# A minibinder for a Streptomyces MarR family regulator

The target is a winged helix-turn-helix transcriptional regulator of the MarR family, from Streptomyces.

Target sequence: MADLPECPSMSADGLLPTELRAWMVLLAATGAVEQQVRAVVKERLDVSHDEFLVLCLLAEVPEGLRMTRIAEHLGRPKTRLTYQIACLQHAGLVTRKSVCGDKRGVEVALTDKARRLLTEVSEPLSETVVQALGRIMGPTQREAMRALLPDVAEPSDAE

The site centres on a helical stretch of the target from Lys78 to His90, with Arg96 and Val106 on neighbouring strands. An 87-residue helical binder meets it with its first two helices.

Starting binder: SEELLKLFLQNPKDESEDIEEFKEDFKEAFKYFLIQRLGDGMSEEEIDELFMKNADKIEEFFEENGEEFDDEFLNKLAEFLEKLFFQ

Structure prediction before any mutation:
Amino acid sequence: MADLPECPSMSADGLLPTELRAWMVLLAATGAVEQQVRAVVKERLDVSHDEFLVLCLLAEVPEGLRMTRIAEHLGRPKTRLTYQIACLQHAGLVTRKSVCGDKRGVEVALTDKARRLLTEVSEPLSETVVQALGRIMGPTQREAMRALLPDVAEPSDAE
Amino acid sequence: SEELLKLFLQNPKDESEDIEEFKEDFKEAFKYFLIQRLGDGMSEEEIDELFMKNADKIEEFFEENGEEFDDEFLNKLAEFLEKLFFQ
């Protein structure tokens, strides 16, 4: 869109305030990282980026999560998530656990195969992210971006 | 593919209390499944038309097989849908 999102910001009289320009830089950085991560997870795990995000979420919750909770965490429509879970289950990366007698106690969790694969890919992914960010942002900008993200020690809403 | 469909159908079954609720959830879920599996060759509108063209057969399947809402029902449904849309 040459007119509307085109960055006359690249000019002093730009249409775009500084905050929007900063947001645009952040979007470009996340997009570049995502493209690189997508390539690595496809090559090493044979999953889509969206499927990888499901695996990452489940890695944080060893006991598993219900489909509704996964959909809420990822902001993903349940019908799309259902298909992705079926694909992951077919690939042997997740499993379903039902709780007999529970109202709808089916939870999705990582298999041992998925845990091993995620462990194996961790270093290549870390290197990928660092290199991708380094091509777009200098150290000061990367530090500013990290300040925008929740701290690892920051309390979650779920407590 | 029939295996993937069986796995896919387990989720709406697990979320449904009875076969009537499942039938409603199934329709939207399965249209999505068709889009994912057939979307290279067919538009969403063509897939909707394909689904609607077979709606009577699908309804008949539920009438003939809906006495027990269990895993055997799901296996039969997956086999039926595979033959109807992917064979």
């Amino acid at each position: 869109m040459a007119d509307l999102p085109e960055c006359p910001s690249m000019s002093a009289d730009g249409l775009l305030p500084t905050e929007l320009r900063a947001w645009m830089v952040l979007l470009a950085a996340t997009g570049a990282v995502e493209q690189q991560v997508r390539a690595v997870v496809k090559e090493r795990l044979d999953v889509s980026h969206d499927e990888f995000l499901v695996l990452c979420l489940l890695a944080e919750v060893p006991e598993g999560l219900r489909m509704t909770r996964i959909a809420e965490h990822l902001g993903r429509p349940k019908t799309r998530l259902t298909y992705q879970i079926a694909c992951l289950q077919h690939a042997g990366l997740v499993t379903r656990k039902s709780v007999c007698g529970d109202k709808r106690g089916v939870e999705v969790a990582l298999t041992d195969k998925a845990r091993r694969l995620l462990t194996e890919v961790s270093e290549p992914l870390s290197e990928t992210v660092v290199q991708a960010l380094g091509r777009i942002m200098g150290p000061t900008q990367r530090e500013a971006m990290r300040a925008l993200l929740p701290d690892v020690a920051e309390p979650s809403d779920a407590e | 593919s029939e295996e993937l469909l069986k796995l896919f159908l387990q989720n709406p079954k697990d979320e449904s209390e009875d076969i009537e609720e499942f039938k409603e959830d199934f329709k939207e879920a399965f249209k999505y499944f068709l889009i994912q599996r057939l979307g290279d060759g067919m538009s969403e509108e063509e897939i909707d038309e394909l689904f609607m063209k077979n709606a009577d057969k699908i309804e008949e399947f539920f009438e003939e097989n809906g006495e027990e809402f269990d895993d055997e029902f799901l296996n039969k449904l997956a086999e039926f849908l595979e033959k109807l849309f992917f064979q």

All structures and outcomes here come from a structural model and are plausible but untested predictions. Each design is compared with its parent, the best design up to that point, and mutations are always in the binder.

## The binder's helices and the face around target Ala86

The first design has serine in place of Gly41, a helix 2 residue with no steady target contact. The result is a large predicted loss, and the model cannot place the binder reliably. The contacts do not explain this, and the parent stays.

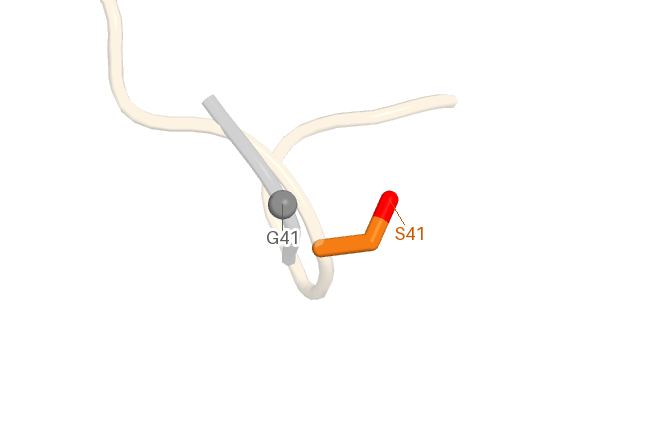
Serine in place of Gly41, with no target residue near enough to draw; close-ups show old side chains in gray, new ones in orange and target residues in blue. Only one of the repeated predictions is pictured each time, with dashes for its possible hydrogen bonds; the discussion ignores those that don't recur across predictions.

The next design puts asparagine in place of both Leu4 and Asp14, and arginine in place of Gln36. Leu4 lies against target Ala86 and Cys87, Asp14 forms a salt bridge with target Arg96 and touches Val106, and Gln36 rests on target Tyr83. The set is expected to reduce affinity sharply and leaves the pose uncertain. Losing a nonpolar contact or a charge pair could each be costly, but their effects cannot be separated.

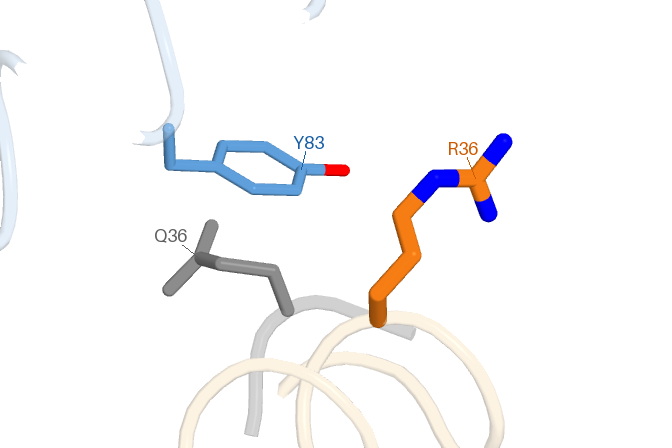
Arginine in place of Gln36, overlaid on the parent's pose beside target Tyr83.

Isoleucine in place of Leu7 comes with glutamate in place of Asp56. Leu7 sits against target Ala86, Gln89 and His90, while Asp56, in helix 3, has no steady partner on the target. This design badly underperforms in silico, with no dependable pose. Both mutations are conservative, and the contacts offer no clear cause.

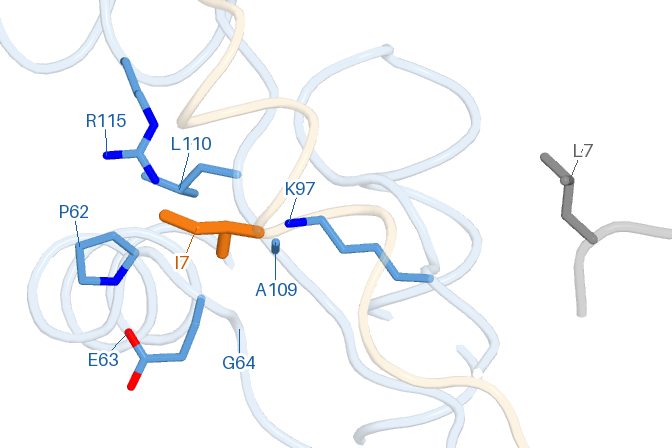
Isoleucine in place of Leu7, overlaid on the parent's pose, with target residues including Pro62, Lys97 and Arg115.

Another design has isoleucine in place of Leu4, leucine in place of Tyr32 and valine in place of Phe33. The old residues touch, respectively, target Ala86 and Cys87; Thr79, Arg80 and Tyr83; and Tyr83 alone. The combination is predicted to be very harmful, and no convincing complex emerges. Removing both rings may leave target Tyr83 poorly covered, though the change at position 4 could also contribute.

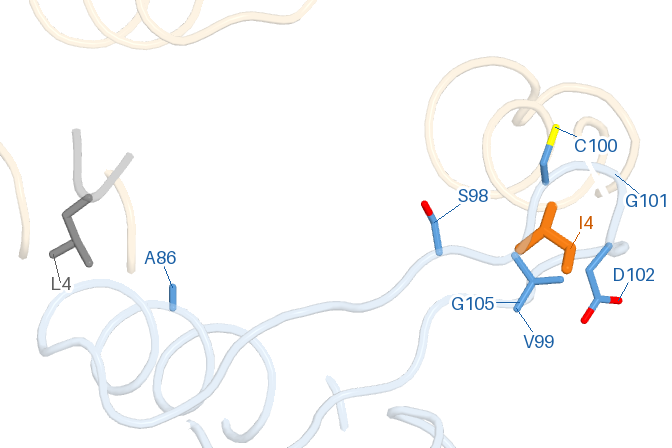
Isoleucine in place of Leu4, overlaid on the parent's pose, with target residues including Ala86, Val99 and Cys100.

Arginine in place of Gln10, which hydrogen-bonds to target Arg96, is combined with leucine in place of Ile35 and isoleucine in place of Asp48, neither a steady contact. A large predicted loss follows, with the binder's position unresolved. Repulsion between the arginines is conceivable but not isolated. The starting design remains the parent.

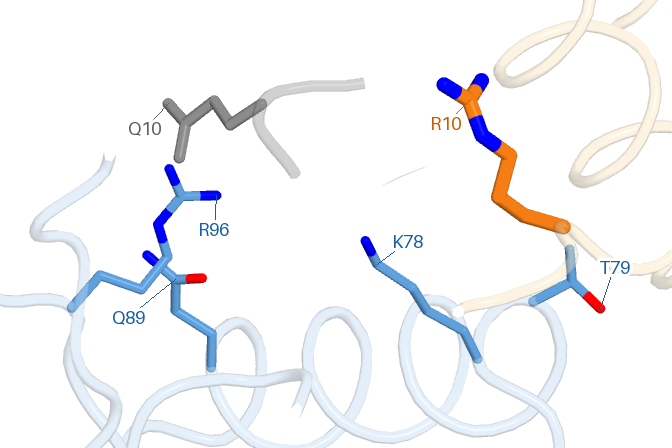
Arginine in place of Gln10, overlaid on the parent's pose, with target Lys78, Thr79, Gln89 and Arg96.

## Around target Thr82 and Tyr83

Here isoleucine in place of Leu7 joins valine in place of Asn11 and glycine in place of Gln36. Leu7 touches target Ala86, Gln89 and His90; Asn11 touches target Thr82 and hydrogen-bonds to Arg96; Gln36 lies on target Tyr83. Together they are expected to enhance affinity, and all three carry forward.

Ile7 keeps leucine's partners, Val11 packs against target Thr82 and Arg96, and Gly36 only grazes Tyr83. Helix 2 also adjusts: binder Glu28 reaches target Thr79, binder Ala29 reaches Thr79 and Thr82, and binder Tyr32 leaves Tyr83. Valine may suit the methyl group of Thr82 and the nonpolar stem of Arg96, but no mutation earns the credit alone. Isoleucine at position 7 is evidently acceptable in this setting.

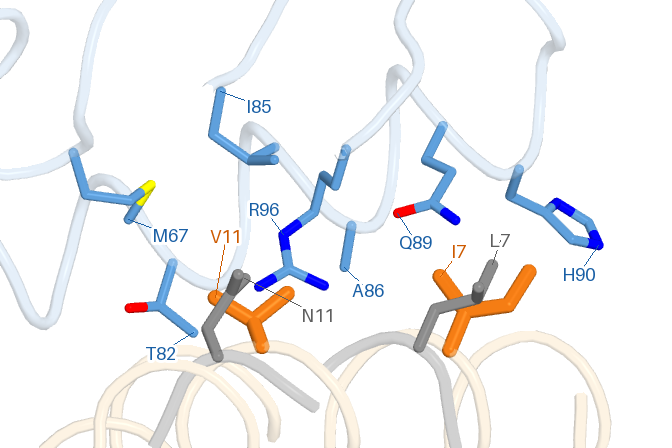
Isoleucine in place of Leu7 and valine in place of Asn11, with target Met67, Thr82, Ile85, Ala86, Gln89, His90 and Arg96.

Leucine in place of Glu2, which has no steady target contact, accompanies glutamate in place of Arg37, which leans on target Tyr83. The pair outperforms the parent in silico and is kept. Leu2 stays clear of the target, while Glu37 retains the packing and adds a hydrogen bond to Tyr83. A carboxylate is a good acceptor for a tyrosine hydroxyl, so this is the likelier cause, although the mutations are not tested apart.

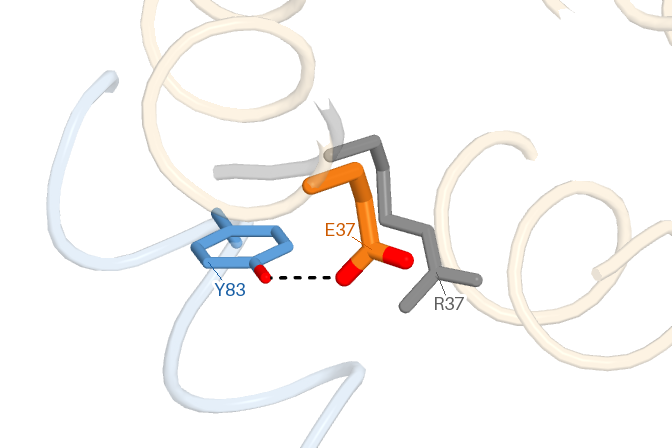
Glutamate in place of Arg37, beside target Tyr83.

The following design has only leucine in place of Pro12, a helix 1 residue that just brushes target Thr82. It brings a predicted gain and becomes the parent. Leu12 hardly touches Thr82 either, so the benefit is probably indirect: leucine restores the backbone amide hydrogen that proline lacks and may let the helix settle differently. Binder Val11 now reaches target Ile85, binder Asp25 meets target Thr79, and binder Glu28 hydrogen-bonds to that threonine. Binder Phe8 and Ala29 give up contacts with target Ala86 and Thr82, respectively.

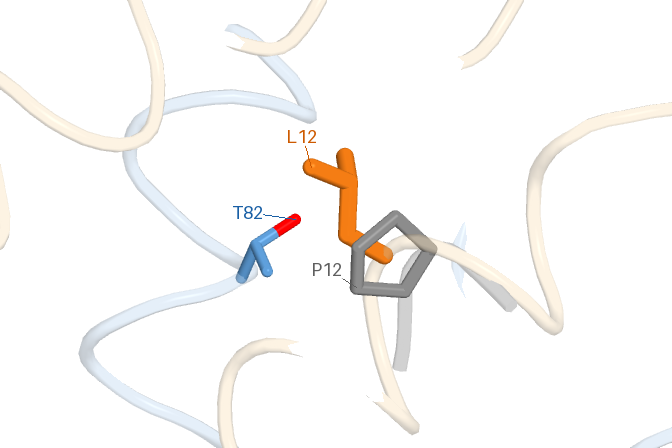
Leucine in place of Pro12, near target Thr82.

Isoleucine in place of Val11 alters a residue nestled among target Met67, Thr82, Ile85 and Arg96. With it come glutamate in place of binder Lys83 and lysine in place of binder Leu84, both in helix 4 and without steady target contacts. Predicted affinity is about the same, so the parent stays. Ile11 trades target Met67 for Ala86, and binder Glu17 loses its salt bridge to target Arg104. The extra carbon seems to fit without adding much.

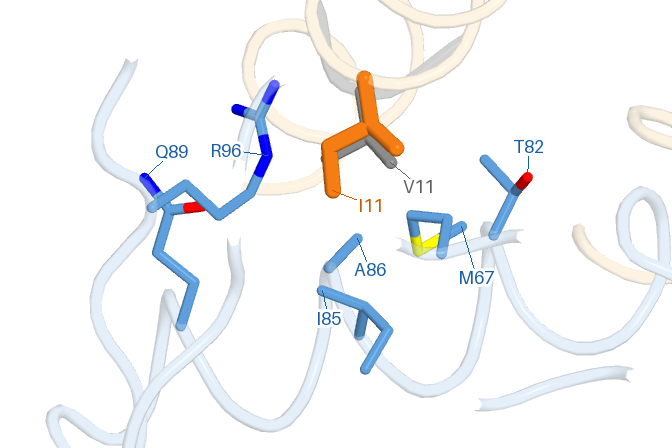
Isoleucine in place of Val11, with target Met67, Thr82, Ile85, Ala86, Gln89 and Arg96.

Tryptophan in place of Phe33 enlarges a ring that rests on target Tyr83. The mutation is predicted to be harmless but no improvement, and is not kept. Trp33 has the same partner, suggesting that phenylalanine already covers the useful surface.

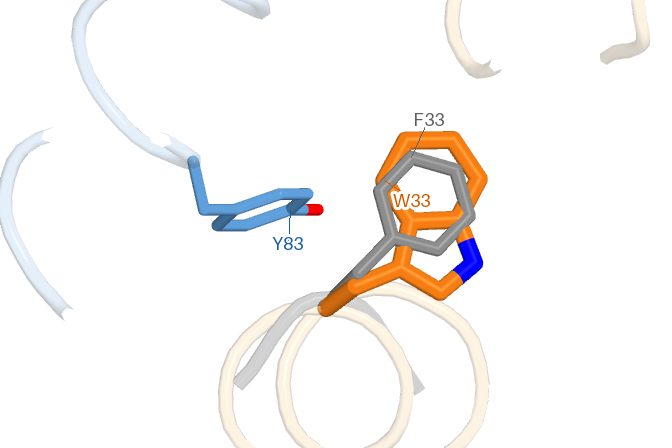
Tryptophan in place of Phe33, beside target Tyr83.

## Target Thr79 and the basic rim

One design combines arginine in place of Glu3, which lies against target His90, with leucine in place of Glu28, which touches and hydrogen-bonds to target Thr79. It performs on a par with the parent in silico. Arg3 still meets His90 despite the reversed charge, and Leu28 keeps the Thr79 contact without the hydrogen bond. Both positions may depend more on packing than on their polar tips.

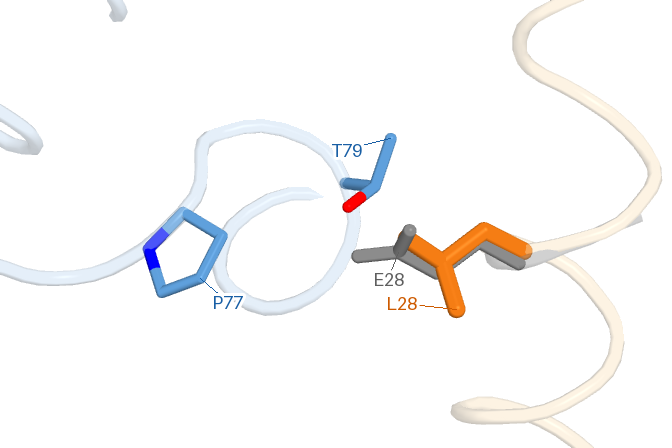
Leucine in place of Glu28, with target Pro77 and Thr79.

Leucine in place of Glu28, the hydrogen-bond partner of target Thr79, is next paired with glutamate in place of Gln10, which by now only skims target Arg96. No clear change in affinity is expected. Glu10 forms a salt bridge with Arg96, and Leu28 again only packs against Thr79. The new bridge may add little because binder Asp14 already pairs with that arginine.

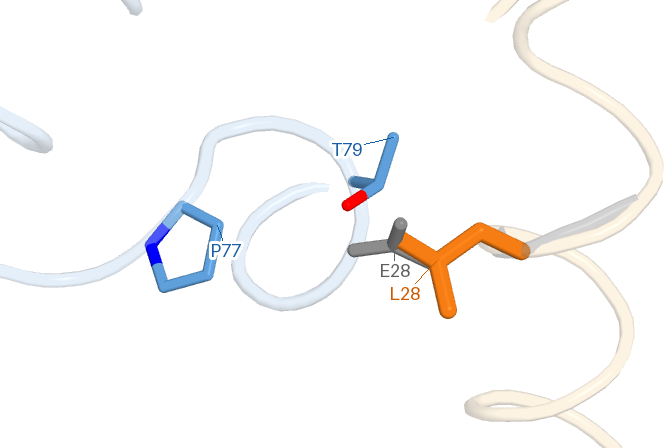
Leucine in place of Glu28, near target Pro77 and Thr79.

Tryptophan in place of Lys13 removes a positive charge close to target Lys103, while leucine in place of Tyr32 changes a residue lying on target Thr79 and Arg80. The pair is predicted to be neutral. Trp13 finds no steady partner, and Leu32 keeps both of tyrosine's. The repulsion is probably mild, and position 32 appears not to need a ring in this parent.

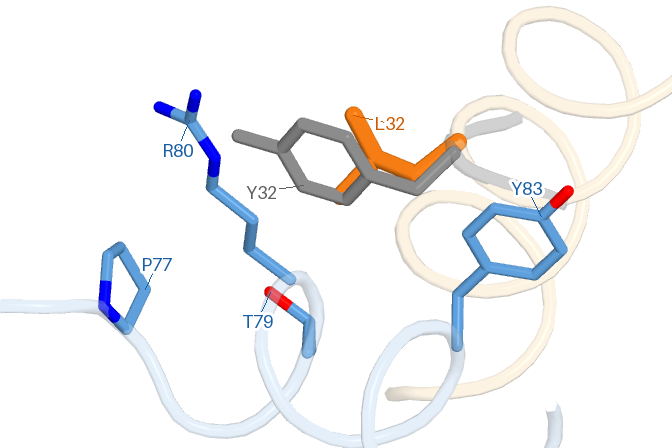
Leucine in place of Tyr32, with target Pro77, Thr79, Arg80 and Tyr83.

Lysine in place of Gln10, a marginal contact with target Arg96, is tested alone. There is neither a predicted gain nor a loss. Lys10 likewise makes only glancing contact, so it can probably keep its charge away from the arginine. A positive residue here is not harmful in itself, at least in this parent.

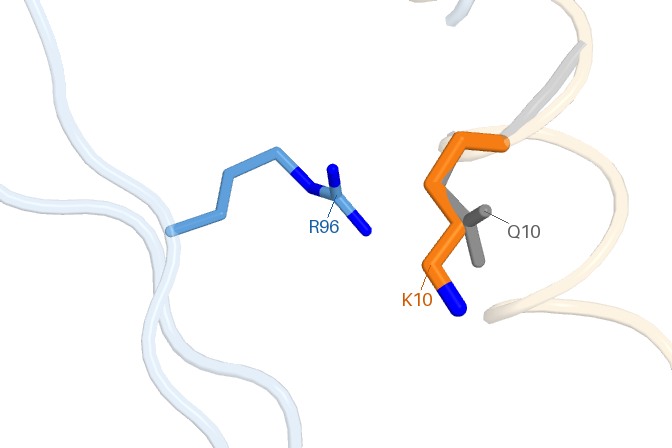
Lysine in place of Gln10, near target Arg96.

## The periphery and the edges of the main patch

Serine in place of Gly41 returns, with alanine in place of Lys57 in helix 3; neither old residue steadily touches the target. This time the design is predicted to be harmless, though it does not displace the parent. Neither new residue makes a lasting contact. The earlier loss with Ser41 therefore seems to depend on context, perhaps a less secure starting interface.

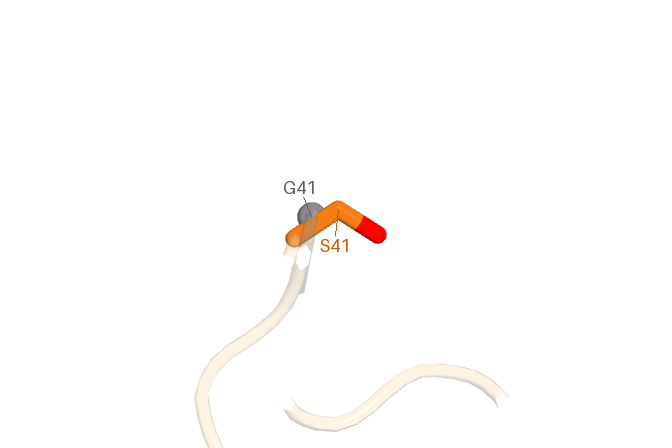
Serine in place of Gly41, with no target residue close enough to show.

Isoleucine in place of Val11 is combined with tyrosine in place of Lys13 and asparagine in place of binder Gln87. Val11 touches target Met67, Thr82, Ile85 and Arg96, Lys13 is near target Lys103, and the terminal Gln87 has no steady contact. Affinity is expected to hold level. Ile11 again exchanges target Met67 for Ala86, Tyr13 and Asn87 find no partners, and binder Asp25 leaves target Thr79. Relieving the like-charge pairing again shows no evident benefit.

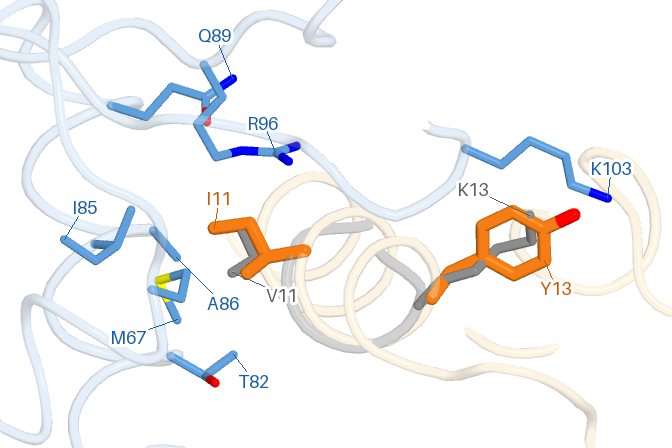
Isoleucine in place of Val11 and tyrosine in place of Lys13, with target residues including Met67, Ile85, Ala86, Arg96 and Lys103.

Proline in place of Gly36 changes a helix 2 residue that scarcely reaches target Tyr83. The design matches the parent in silico and is not kept. Pro36 does pack against Tyr83, but the contact may be minor or offset by proline's strain on a helix.

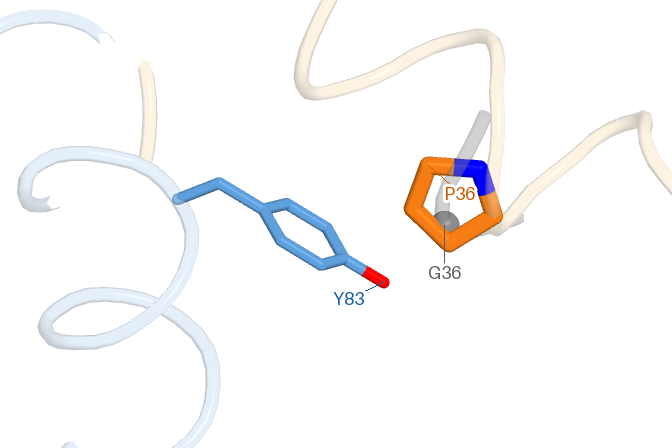
Proline in place of Gly36, beside target Tyr83.

Alanine in place of Leu12, aspartate in place of Glu28 and histidine in place of Gly36 come together. Leu12 and Gly36 lightly touch target Thr82 and Tyr83, respectively, and Glu28 hydrogen-bonds to target Thr79. Predicted affinity is essentially unchanged.

Ala12 remains marginal, Asp28 meets Thr79 without the hydrogen bond, and His36 rests on Tyr83. Binder Val11 gains target Ala86, binder Tyr32 shifts from target Thr79 to Tyr83, and binder Glu15 loses its salt bridge to target Lys78. The tolerance of alanine fits the idea that removing Pro12 matters more than adding leucine.

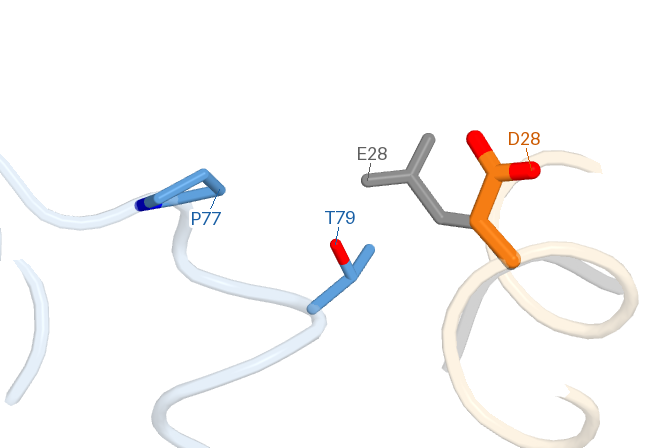
Aspartate in place of Glu28, with target Pro77 and Thr79.

## The resulting interface

The best design is the one that introduces Leu12, and it also carries Leu2, Ile7, Val11, Gly36 and Glu37. It far outperforms the starting binder in silico, with a confidently modelled interface.

Final binder: SLELLKIFLQVLKDESEDIEEFKEDFKEAFKYFLIGELGDGMSEEEIDELFMKNADKIEEFFEENGEEFDDEFLNKLAEFLEKLFFQ

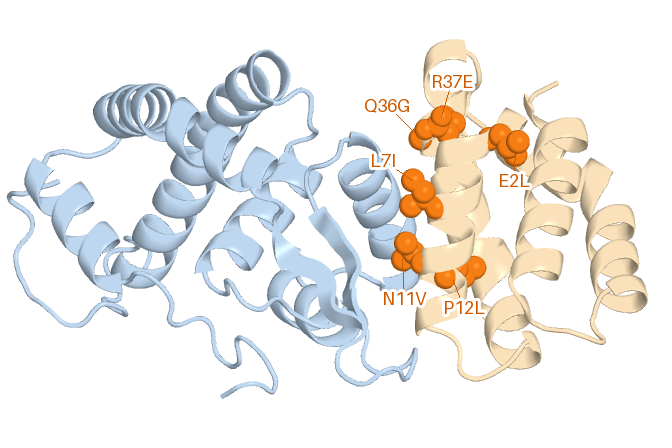
The whole final complex, with the target in pale blue, the binder in pale orange and side chains that differ from the start as orange spheres.

## What this target wants

The predictions favor a nonpolar face on binder helix 1. Leu4 and Ile7 cover the area around target Ala86 and His90, and Phe8 lies on target Thr82 and Tyr83. Position 11 suits a branched aliphatic residue, valine or isoleucine, against target Thr82, Ile85 and Arg96. On helix 2, they favor an aromatic ring at 33 and a hydrogen-bond acceptor such as glutamate at 37, both for target Tyr83, with tyrosine or leucine at 32 against target Thr79 and Arg80.

Binder Asp14, Glu15 and Glu17 pair with target Arg96, Lys78 and Arg104, though the latter two bridges can lapse without a net predicted cost. Binder positions 3, 10, 13, 28 and 36 accept varied side chains in the improved design, and extra contacts there bring no predicted gain.

The predictions argue against proline at 12. They also suggest caution over making position 4 polar while neutralizing Asp14, or removing the rings at 32 and 33 together, although those losses come from combined mutations in a starting design that appears easily disrupted.